# Side-chain changes in a minibinder against a Streptomyces secreted protein

The target is a secreted protein from Streptomyces.

Target sequence: MTLRMRIATVVGAVAAATMLTVTSASAVAIEDDLATSTTDPGNDTICTSTGSWSQACFYANGDWFGVKDDFKDDLSAVVAWEVVDASGRVVRAGNIWNNAGSDAGWRFKNKNFPEGDFISFRACRGSYPRLHIQDGSCGAERSAYV

Starting binder: MIEEMKKMFEELSELAAKDDDDEVFKRLSDLFFEIKNALSENPDDEEIQELFDRIIELRYKFLKKRREEMRRRQ

In silico complex, binder last:
Amino acid sequence: MTLRMRIATVVGAVAAATMLTVTSASAVAIEDDLATSTTDPGNDTICTSTGSWSQACFYANGDWFGVKDDFKDDLSAVVAWEVVDASGRVVRAGNIWNNAGSDAGWRFKNKNFPEGDFISFRACRGSYPRLHIQDGSCGAERSAYV
Amino acid sequence: MIEEMKKMFEELSELAAKDDDDEVFKRLSDLFFEIKNALSENPDDEEIQELFDRIIELRYKFLKKRREEMRRRQ
Repeated sequence: MTLRMRIATVVGAVAAATMLTVTSASAVAIEDDLATSTTDPGNDTICTSTGSWSQACFYANGDWFGVKDDFKDDLSAVVAWEVVDASGRVVRAGNIWNNAGSDAGWRFKNKNFPEGDFISFRACRGSYPRLHIQDGSCGAERSAYV
Repeated sequence: MIEEMKKMFEELSELAAKDDDDEVFKRLSDLFFEIKNALSENPDDEEIQELFDRIIELRYKFLKKRREEMRRRQ
């Protein structure tokens, strides 16, 4: 029982690893997240905003985003972000939404980015139910190393 | 909407092959954001996903230059 099972397991693992090499077809999906944490990640932050409508901050310690809705309406605040590797290729891209309204203050979301990568982000506004960022709503781009 | 993004992609692909120009990079980045927004709205659309993959491949050398510039400022 034990001898044959060990050999078969090793062969199976090698075959599975071979089937996972899809680097040339590595599609970058859009990571749409809702920021729900109310715990401030701390210091060492870089922030941006769009008009008087939304703010976004990146907290390098722990890879947190903060998003705040500053305008009372039916729209949500959102941070649009992308992660760039050493070769210059976008390897992850996403949006983090705060749909709690302007009275709720900041909401935070932890991401887990590879150390040494480059993050770029903008504060925007849009519709969370539709996952649609309103045209022309994004403010100044900010960038940081992770 | 997808057809307009495809037209812009083909135009920018030709320009990017000729020049490593900051204006070309700006236009590539504007298109990247437009495609990203469309893909967020339509995450299962294979045609938009393919266009997003292609714009990533078109931008990478320009984006590498931008990343190096930001390192010098920080």

Every structure and outcome we discuss is computed, with binding judged from models of the complex and not from experiment.

## Trial 1: K36A/R66Y

We begin with K36A/R66Y, and predicted affinity decreases sharply. The binder's Lys36, on helix 2, lies against target Ile30, Ala93 and Gly94 and hydrogen-bonds to the backbone of Trp81 and Gly94. Alanine cannot make those bonds, and the variant finds no reliable placement. Since binder Arg66 has no lasting contact, the lysine is the likelier loss. The starting design remains the incumbent, our best so far.

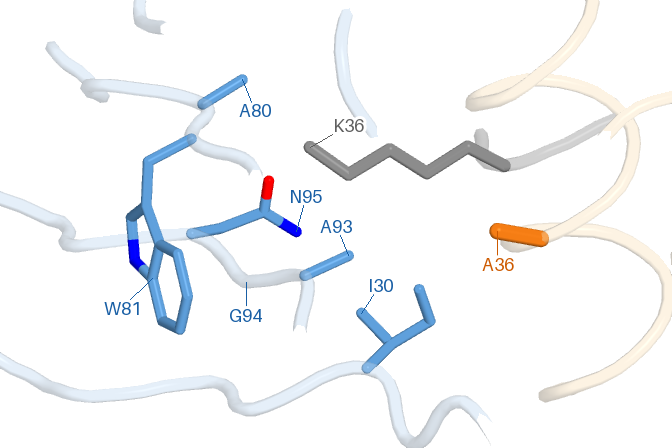
K36A near target Ile30, Trp81 and Gly94, with the old side chain gray, the new one orange and target residues blue. Throughout, dashed lines are the polar contacts of just the one model drawn; some don't hold up in repeat predictions, and the text doesn't count them.

## Trial 2: E41D/L63G

E41D/L63G ranks worse than the incumbent. The binder's Asp41 keeps glutamate's hydrogen bond to target His132, but Gly63, on helix 3, gives up leucine's contact with target Val84 and Gly88. The binder shifts, trading several contacts for others. Glycine may also loosen the helix.

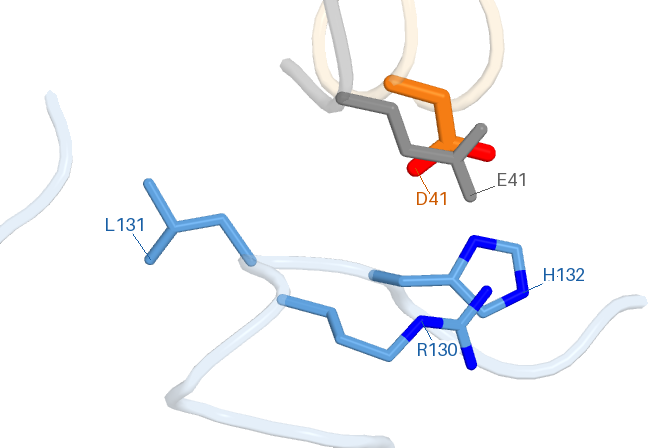
E41D beside target Arg130, Leu131 and His132.

## Trial 3: R67A/Q74I

With R67A/Q74I, predicted affinity decreases. The binder's Arg67 hydrogen-bonds to the backbone of target Val84, Asp85 and Gly116 and rests on Phe118, whereas alanine only grazes target Tyr145. Binder position 74 has no steady contact either way, so the missing arginine probably explains the decline.

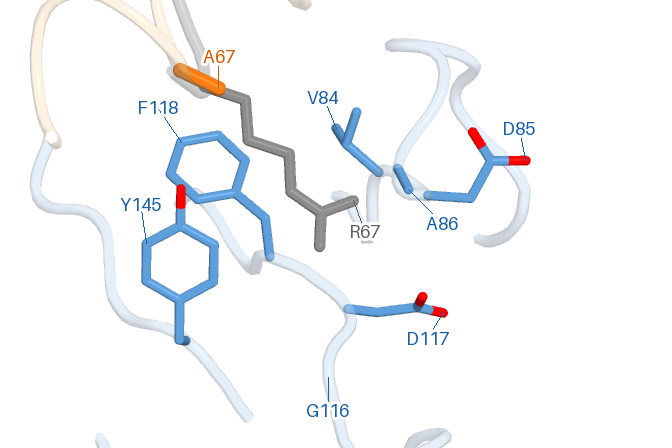
R67A among target Val84, Asp85, Gly116, Phe118 and Tyr145.

## Trial 4: S40E/K64Q

S40E/K64Q is predicted to bind much worse. The binder's Ser40 hydrogen-bonds to target Asp32 and Asn95, while its Lys64 touches target Ser87. The variant's placement is uncertain, but a larger, negatively charged side chain beside that aspartate plausibly brings crowding and repulsion.

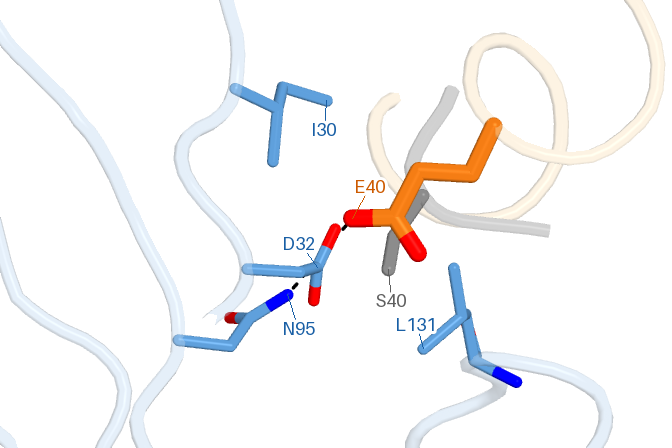
S40E near target Asp32 and Asn95.

## Trial 5: F32N/D53Y

F32N/D53Y ranks worse. The binder's Phe32 covers target Glu82 and Val90, while the smaller, polar asparagine merely brushes Glu82. Binder Tyr53 loses aspartate's faint contact with target residues 26 to 28. The binder moves and its Lys36 leaves target Gly94, suggesting that the ring helps seat helix 2.

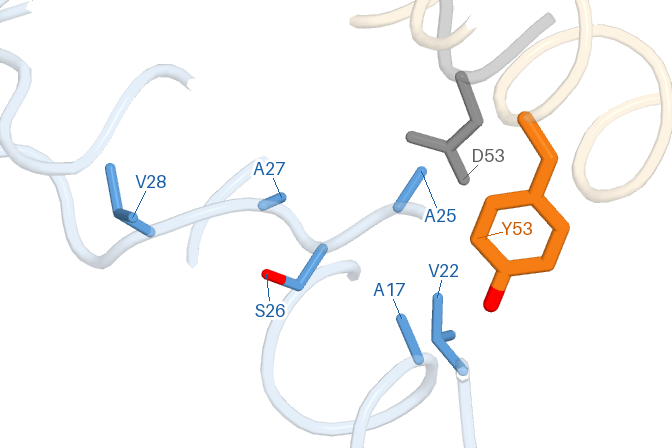
D53Y near target Ser26, Ala27 and Val28.

## Trial 6: N37H/R71V

Predicted affinity decreases steeply with N37H/R71V. The binder's Asn37 hydrogen-bonds to the backbone of target Ile133, and its Arg71 bonds to and leans on target Tyr145. Histidine changes the bonding geometry, and valine's side chain cannot hydrogen-bond. With no dependable model, we cannot divide the blame.

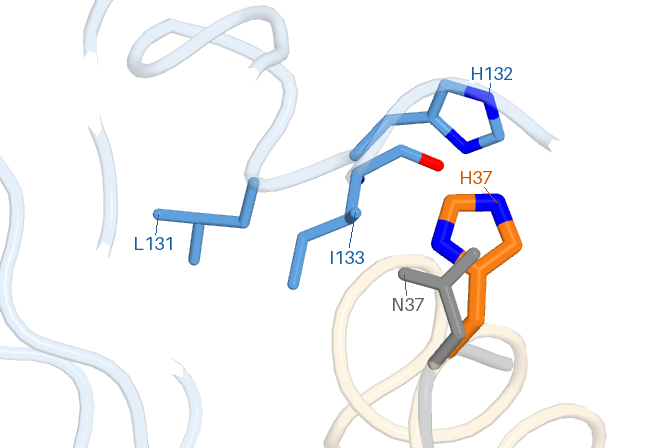
N37H overlaid on the earlier pose, beside target His132 and Ile133.

## Trial 7: F32I/R71H

F32I/R71H also ranks far worse and fails to dock convincingly. Isoleucine keeps binder position 32 hydrophobic but lacks the flat face that meets target Glu82 and Val90. At binder position 71, histidine may be too short to reach target Tyr145.

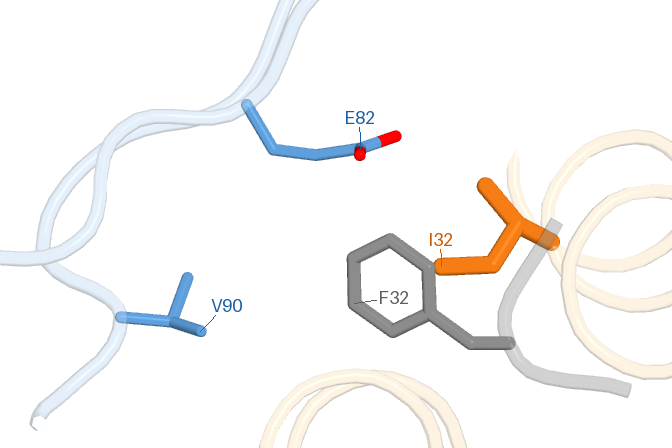
F32I beside target Glu82 and Val90.

## Trial 8: F33G/L63S

F33G/L63S is predicted to bind far worse. The binder's Phe33 sits against target Ile133 and Cys138, and its Leu63 against target Val84 and Gly88. The pair strips nonpolar surface from both helices, and glycine favors helix poorly, which could explain why no clear arrangement emerges.

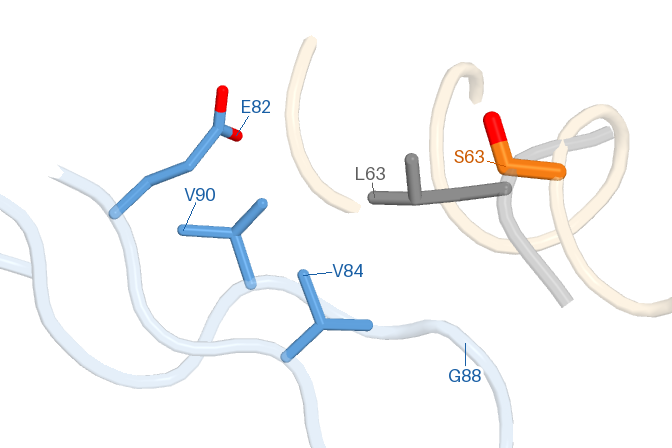
L63S overlaid on the earlier pose, near target Val84 and Gly88.

## Trial 9: F32M/Y60D

For F32M/Y60D, predicted affinity decreases greatly. The binder gives up two rings: Phe32, over target Glu82 and Val90, and Tyr60, along target Gly88 and Arg89. Aspartate might seem a good partner for that arginine, but no trustworthy complex forms to support the idea.

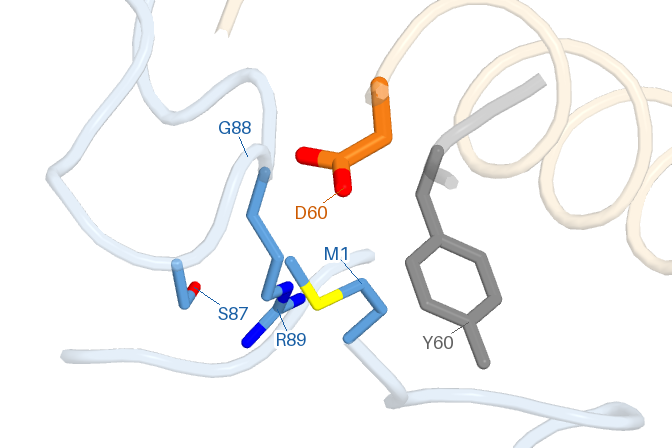
Y60D near target Ser87, Gly88 and Arg89.

## Trial 10: L63H/Q74Y

L63H/Q74Y ranks far worse, with its position on the target unresolved. The binder's Gln74 has no steady partner, so suspicion falls on position 63, where a rigid, polar ring may fit badly against target Val84 and Gly88.

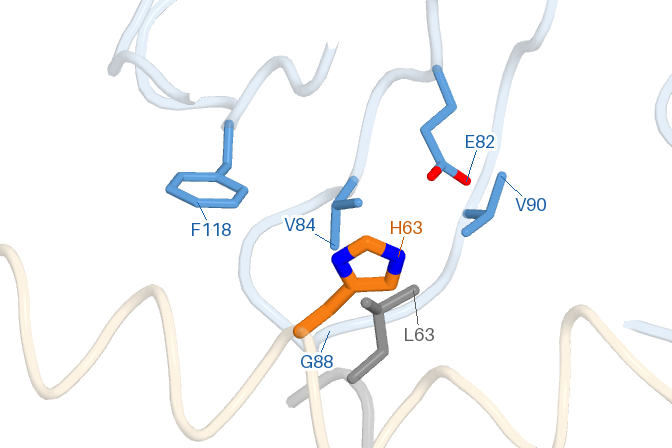
L63H near target Val84, Gly88 and Val90.

## Trial 11: N37I/S40Y

N37I/S40Y is predicted to bind much worse. Isoleucine cannot reproduce binder Asn37's hydrogen bond to the target's Ile133 backbone. Tyrosine keeps a hydroxyl at binder position 40, but probably carries it too far out for target Asp32 and Asn95. The modelled docking is unreliable.

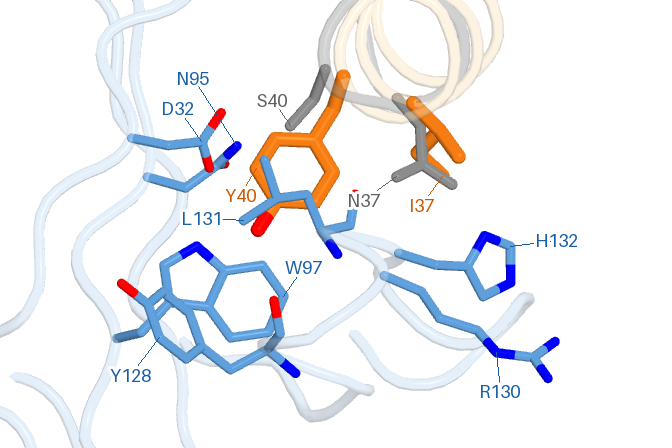
S40Y and N37I overlaid on the earlier pose, near target Asp32, Asn95 and His132.

## Trial 12: D53N/E57Q

D53N/E57Q looks conservative, yet it ranks far worse and has no settled binding mode. Both replacements remove a negative charge. The binder's Asp53 only skims target residues 26 to 28, while its Glu57 forms a salt bridge with target Arg89, the more likely loss.

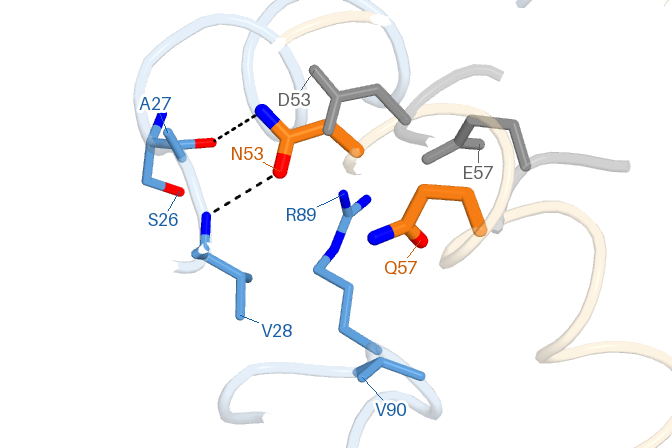
D53N and E57Q near target Ala27, Val28 and Arg89.

## Trial 13: S40N/Q49M

S40N/Q49M brings a large decrease in predicted affinity. Binder Asn40 bonds to the backbone of target Leu131 in place of Asp32 and Asn95. Binder Met49 loses glutamine's hydrogen bond to the target's Val28 backbone. A new salt bridge, from binder Asp30 to target Arg122, apparently cannot compensate.

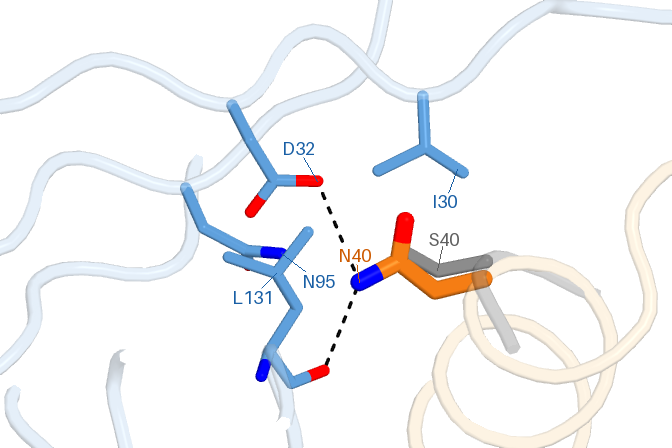
S40N near target Asp32, Asn95 and Leu131, with the old binder overlaid on the new pose.

## Trial 14: F32W/K36A

F32W/K36A ranks far worse, again without a credible complex. The binder loses Lys36's bonds to target Trp81 and Gly94, as in trial 1, so we learn little about whether tryptophan itself suits target Glu82 and Val90.

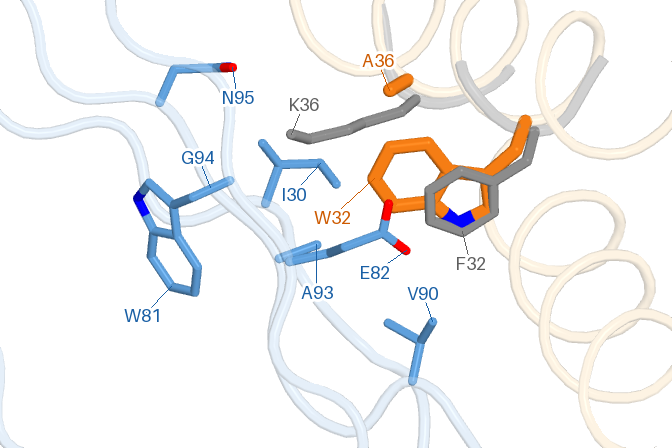
K36A and F32W overlaid on the earlier pose, near target Trp81, Glu82, Val90 and Gly94.

## Trial 15: F32S/R67M

Predicted affinity decreases heavily with F32S/R67M, and the placement is doubtful. Serine offers little of binder Phe32's cover for target Val90. Methionine is long like binder Arg67, but cannot donate hydrogen bonds to the target backbone. Either could matter.

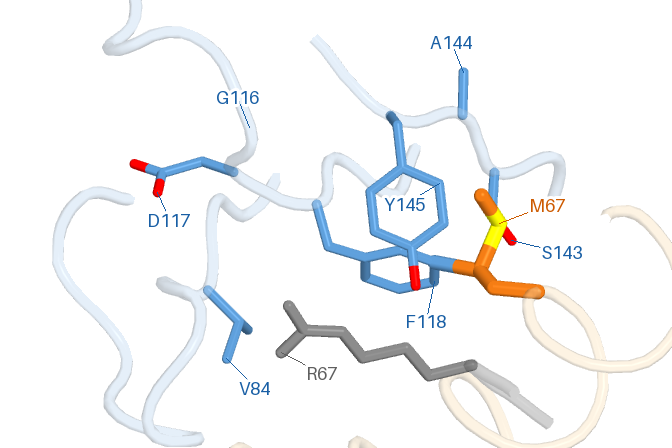
R67M near target Val84, Gly116 and Phe118.

## Trial 16: S40F/L63R

S40F/L63R is predicted to bind far worse. Phenylalanine cannot make binder Ser40's bonds to target Asp32 and Asn95, and binder Arg63 brings bulk and charge toward target Val84. Crowding is plausible, though no firm model shows it. We still hold the starting design.

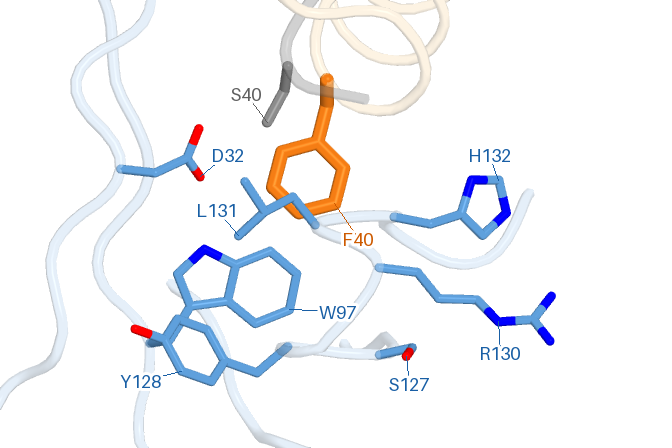
S40F overlaid on the earlier pose, near target Asp32, Tyr128 and Leu131.

## Trial 17: E41Q/L63A

With E41Q/L63A, predicted affinity increases greatly. The binder's Gln41 still lies against target His132, though without glutamate's hydrogen bond, and its Ala63 drops leucine's contacts. Binder Phe52 reaches target Ala93, while Lys64 and Arg67 lose some contacts. These changes do not explain the gain. Compared with trial 2, alanine supports a helix better than glycine and glutamine removes a charge, but we cannot separate the effects. This variant becomes the incumbent.

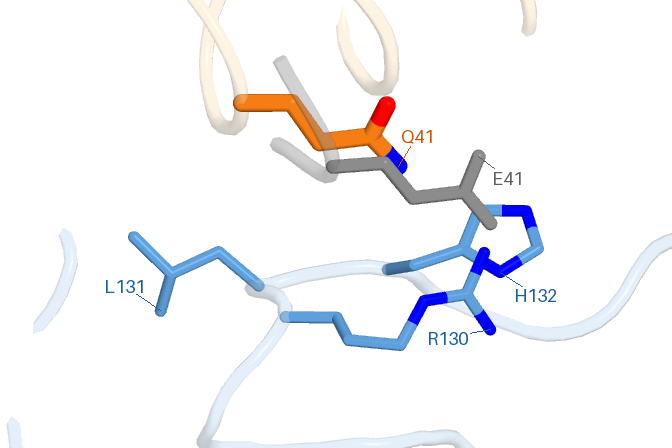
E41Q beside target Arg130, Leu131 and His132.

## Trial 18: Q49E/E57D

Q49E/E57D ranks far worse than the new incumbent. Binder Glu49 loses glutamine's hold on target Ala27 and Val28, perhaps because it cannot donate a hydrogen bond. Binder Asp57 keeps its charge but loses the salt bridge to target Arg89, presumably for lack of reach. The binder shifts, and we discard both replacements.

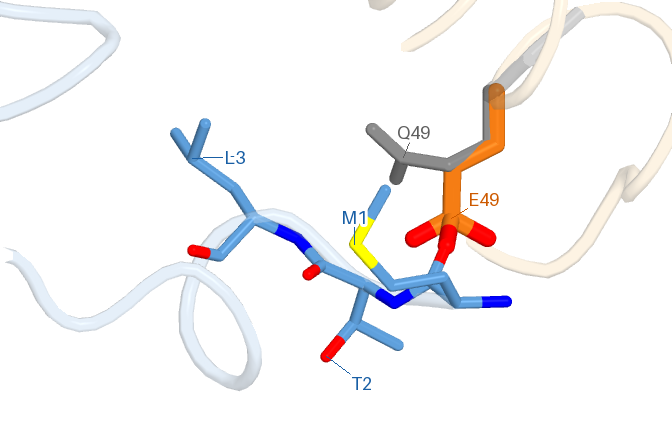
Q49E near target Met1, Thr2 and Leu3, with the old binder overlaid on the new pose.

## Trial 19: Y60A/M70F

Y60A/M70F is predicted to bind better than the incumbent. Binder Ala60 still meets target Gly88 and Arg89, though not Ser87. The binder's Met70 has no steady contact in the incumbent, whereas Phe70 nestles against target Phe118, Ser143, Ala144 and Tyr145. That aromatic contact is an appealing explanation, but the smaller Ala60 may help too, since binder Ile56 and Glu57 now settle against target Arg89. We keep both replacements.

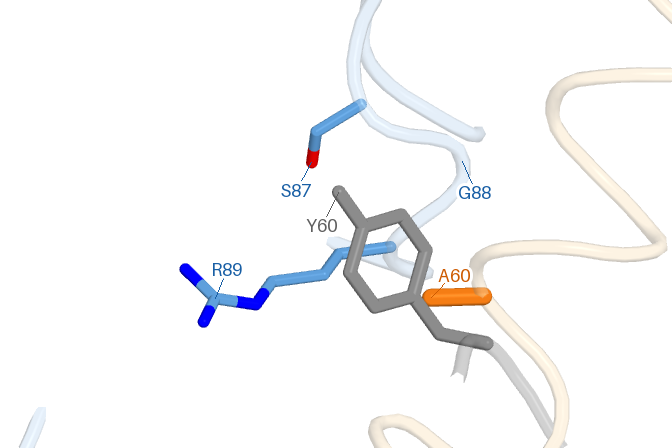
Y60A beside target Ser87, Gly88 and Arg89.

## What this target asks of a binder

The best design carries E41Q/Y60A/L63A/M70F and ranks far better than the start, with a confidently predicted interface.

Final binder: MIEEMKKMFEELSELAAKDDDDEVFKRLSDLFFEIKNALSQNPDDEEIQELFDRIIELRAKFAKKRREEFRRRQ

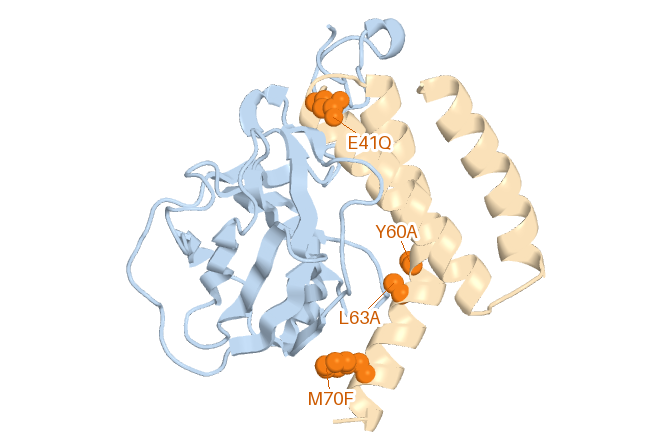
The final complex, with the target pale blue, the binder pale orange and side chains that differ from the start as orange spheres.

Because the replacements come in pairs, each preference is an inference. On binder helix 2, the predictions favor Phe32 and Phe33 against the target surface around Glu82, Lys36 and Asn37 for bonds to the target backbone, a small hydroxyl at 40 for target Asp32 and Asn95, and neutral Gln41 beside target His132.

On binder helix 3, they favor Gln49 as a backbone partner, nonpolar Phe52 and Ile56 against target Val28, and a full-length glutamate at 57 for target Arg89. Alanines at 60 and 63 suit the target loop around Gly88. Further along, the binder's Arg67 bonds to the target backbone, its Phe70 meets target Phe118 and Tyr145, and its Arg71 leans on that same tyrosine.

The predictions argue against enlarging binder Ser40, replacing Phe32, placing glycine or polar side chains at 63, and giving up the backbone bonds or the salt bridge to target Arg89.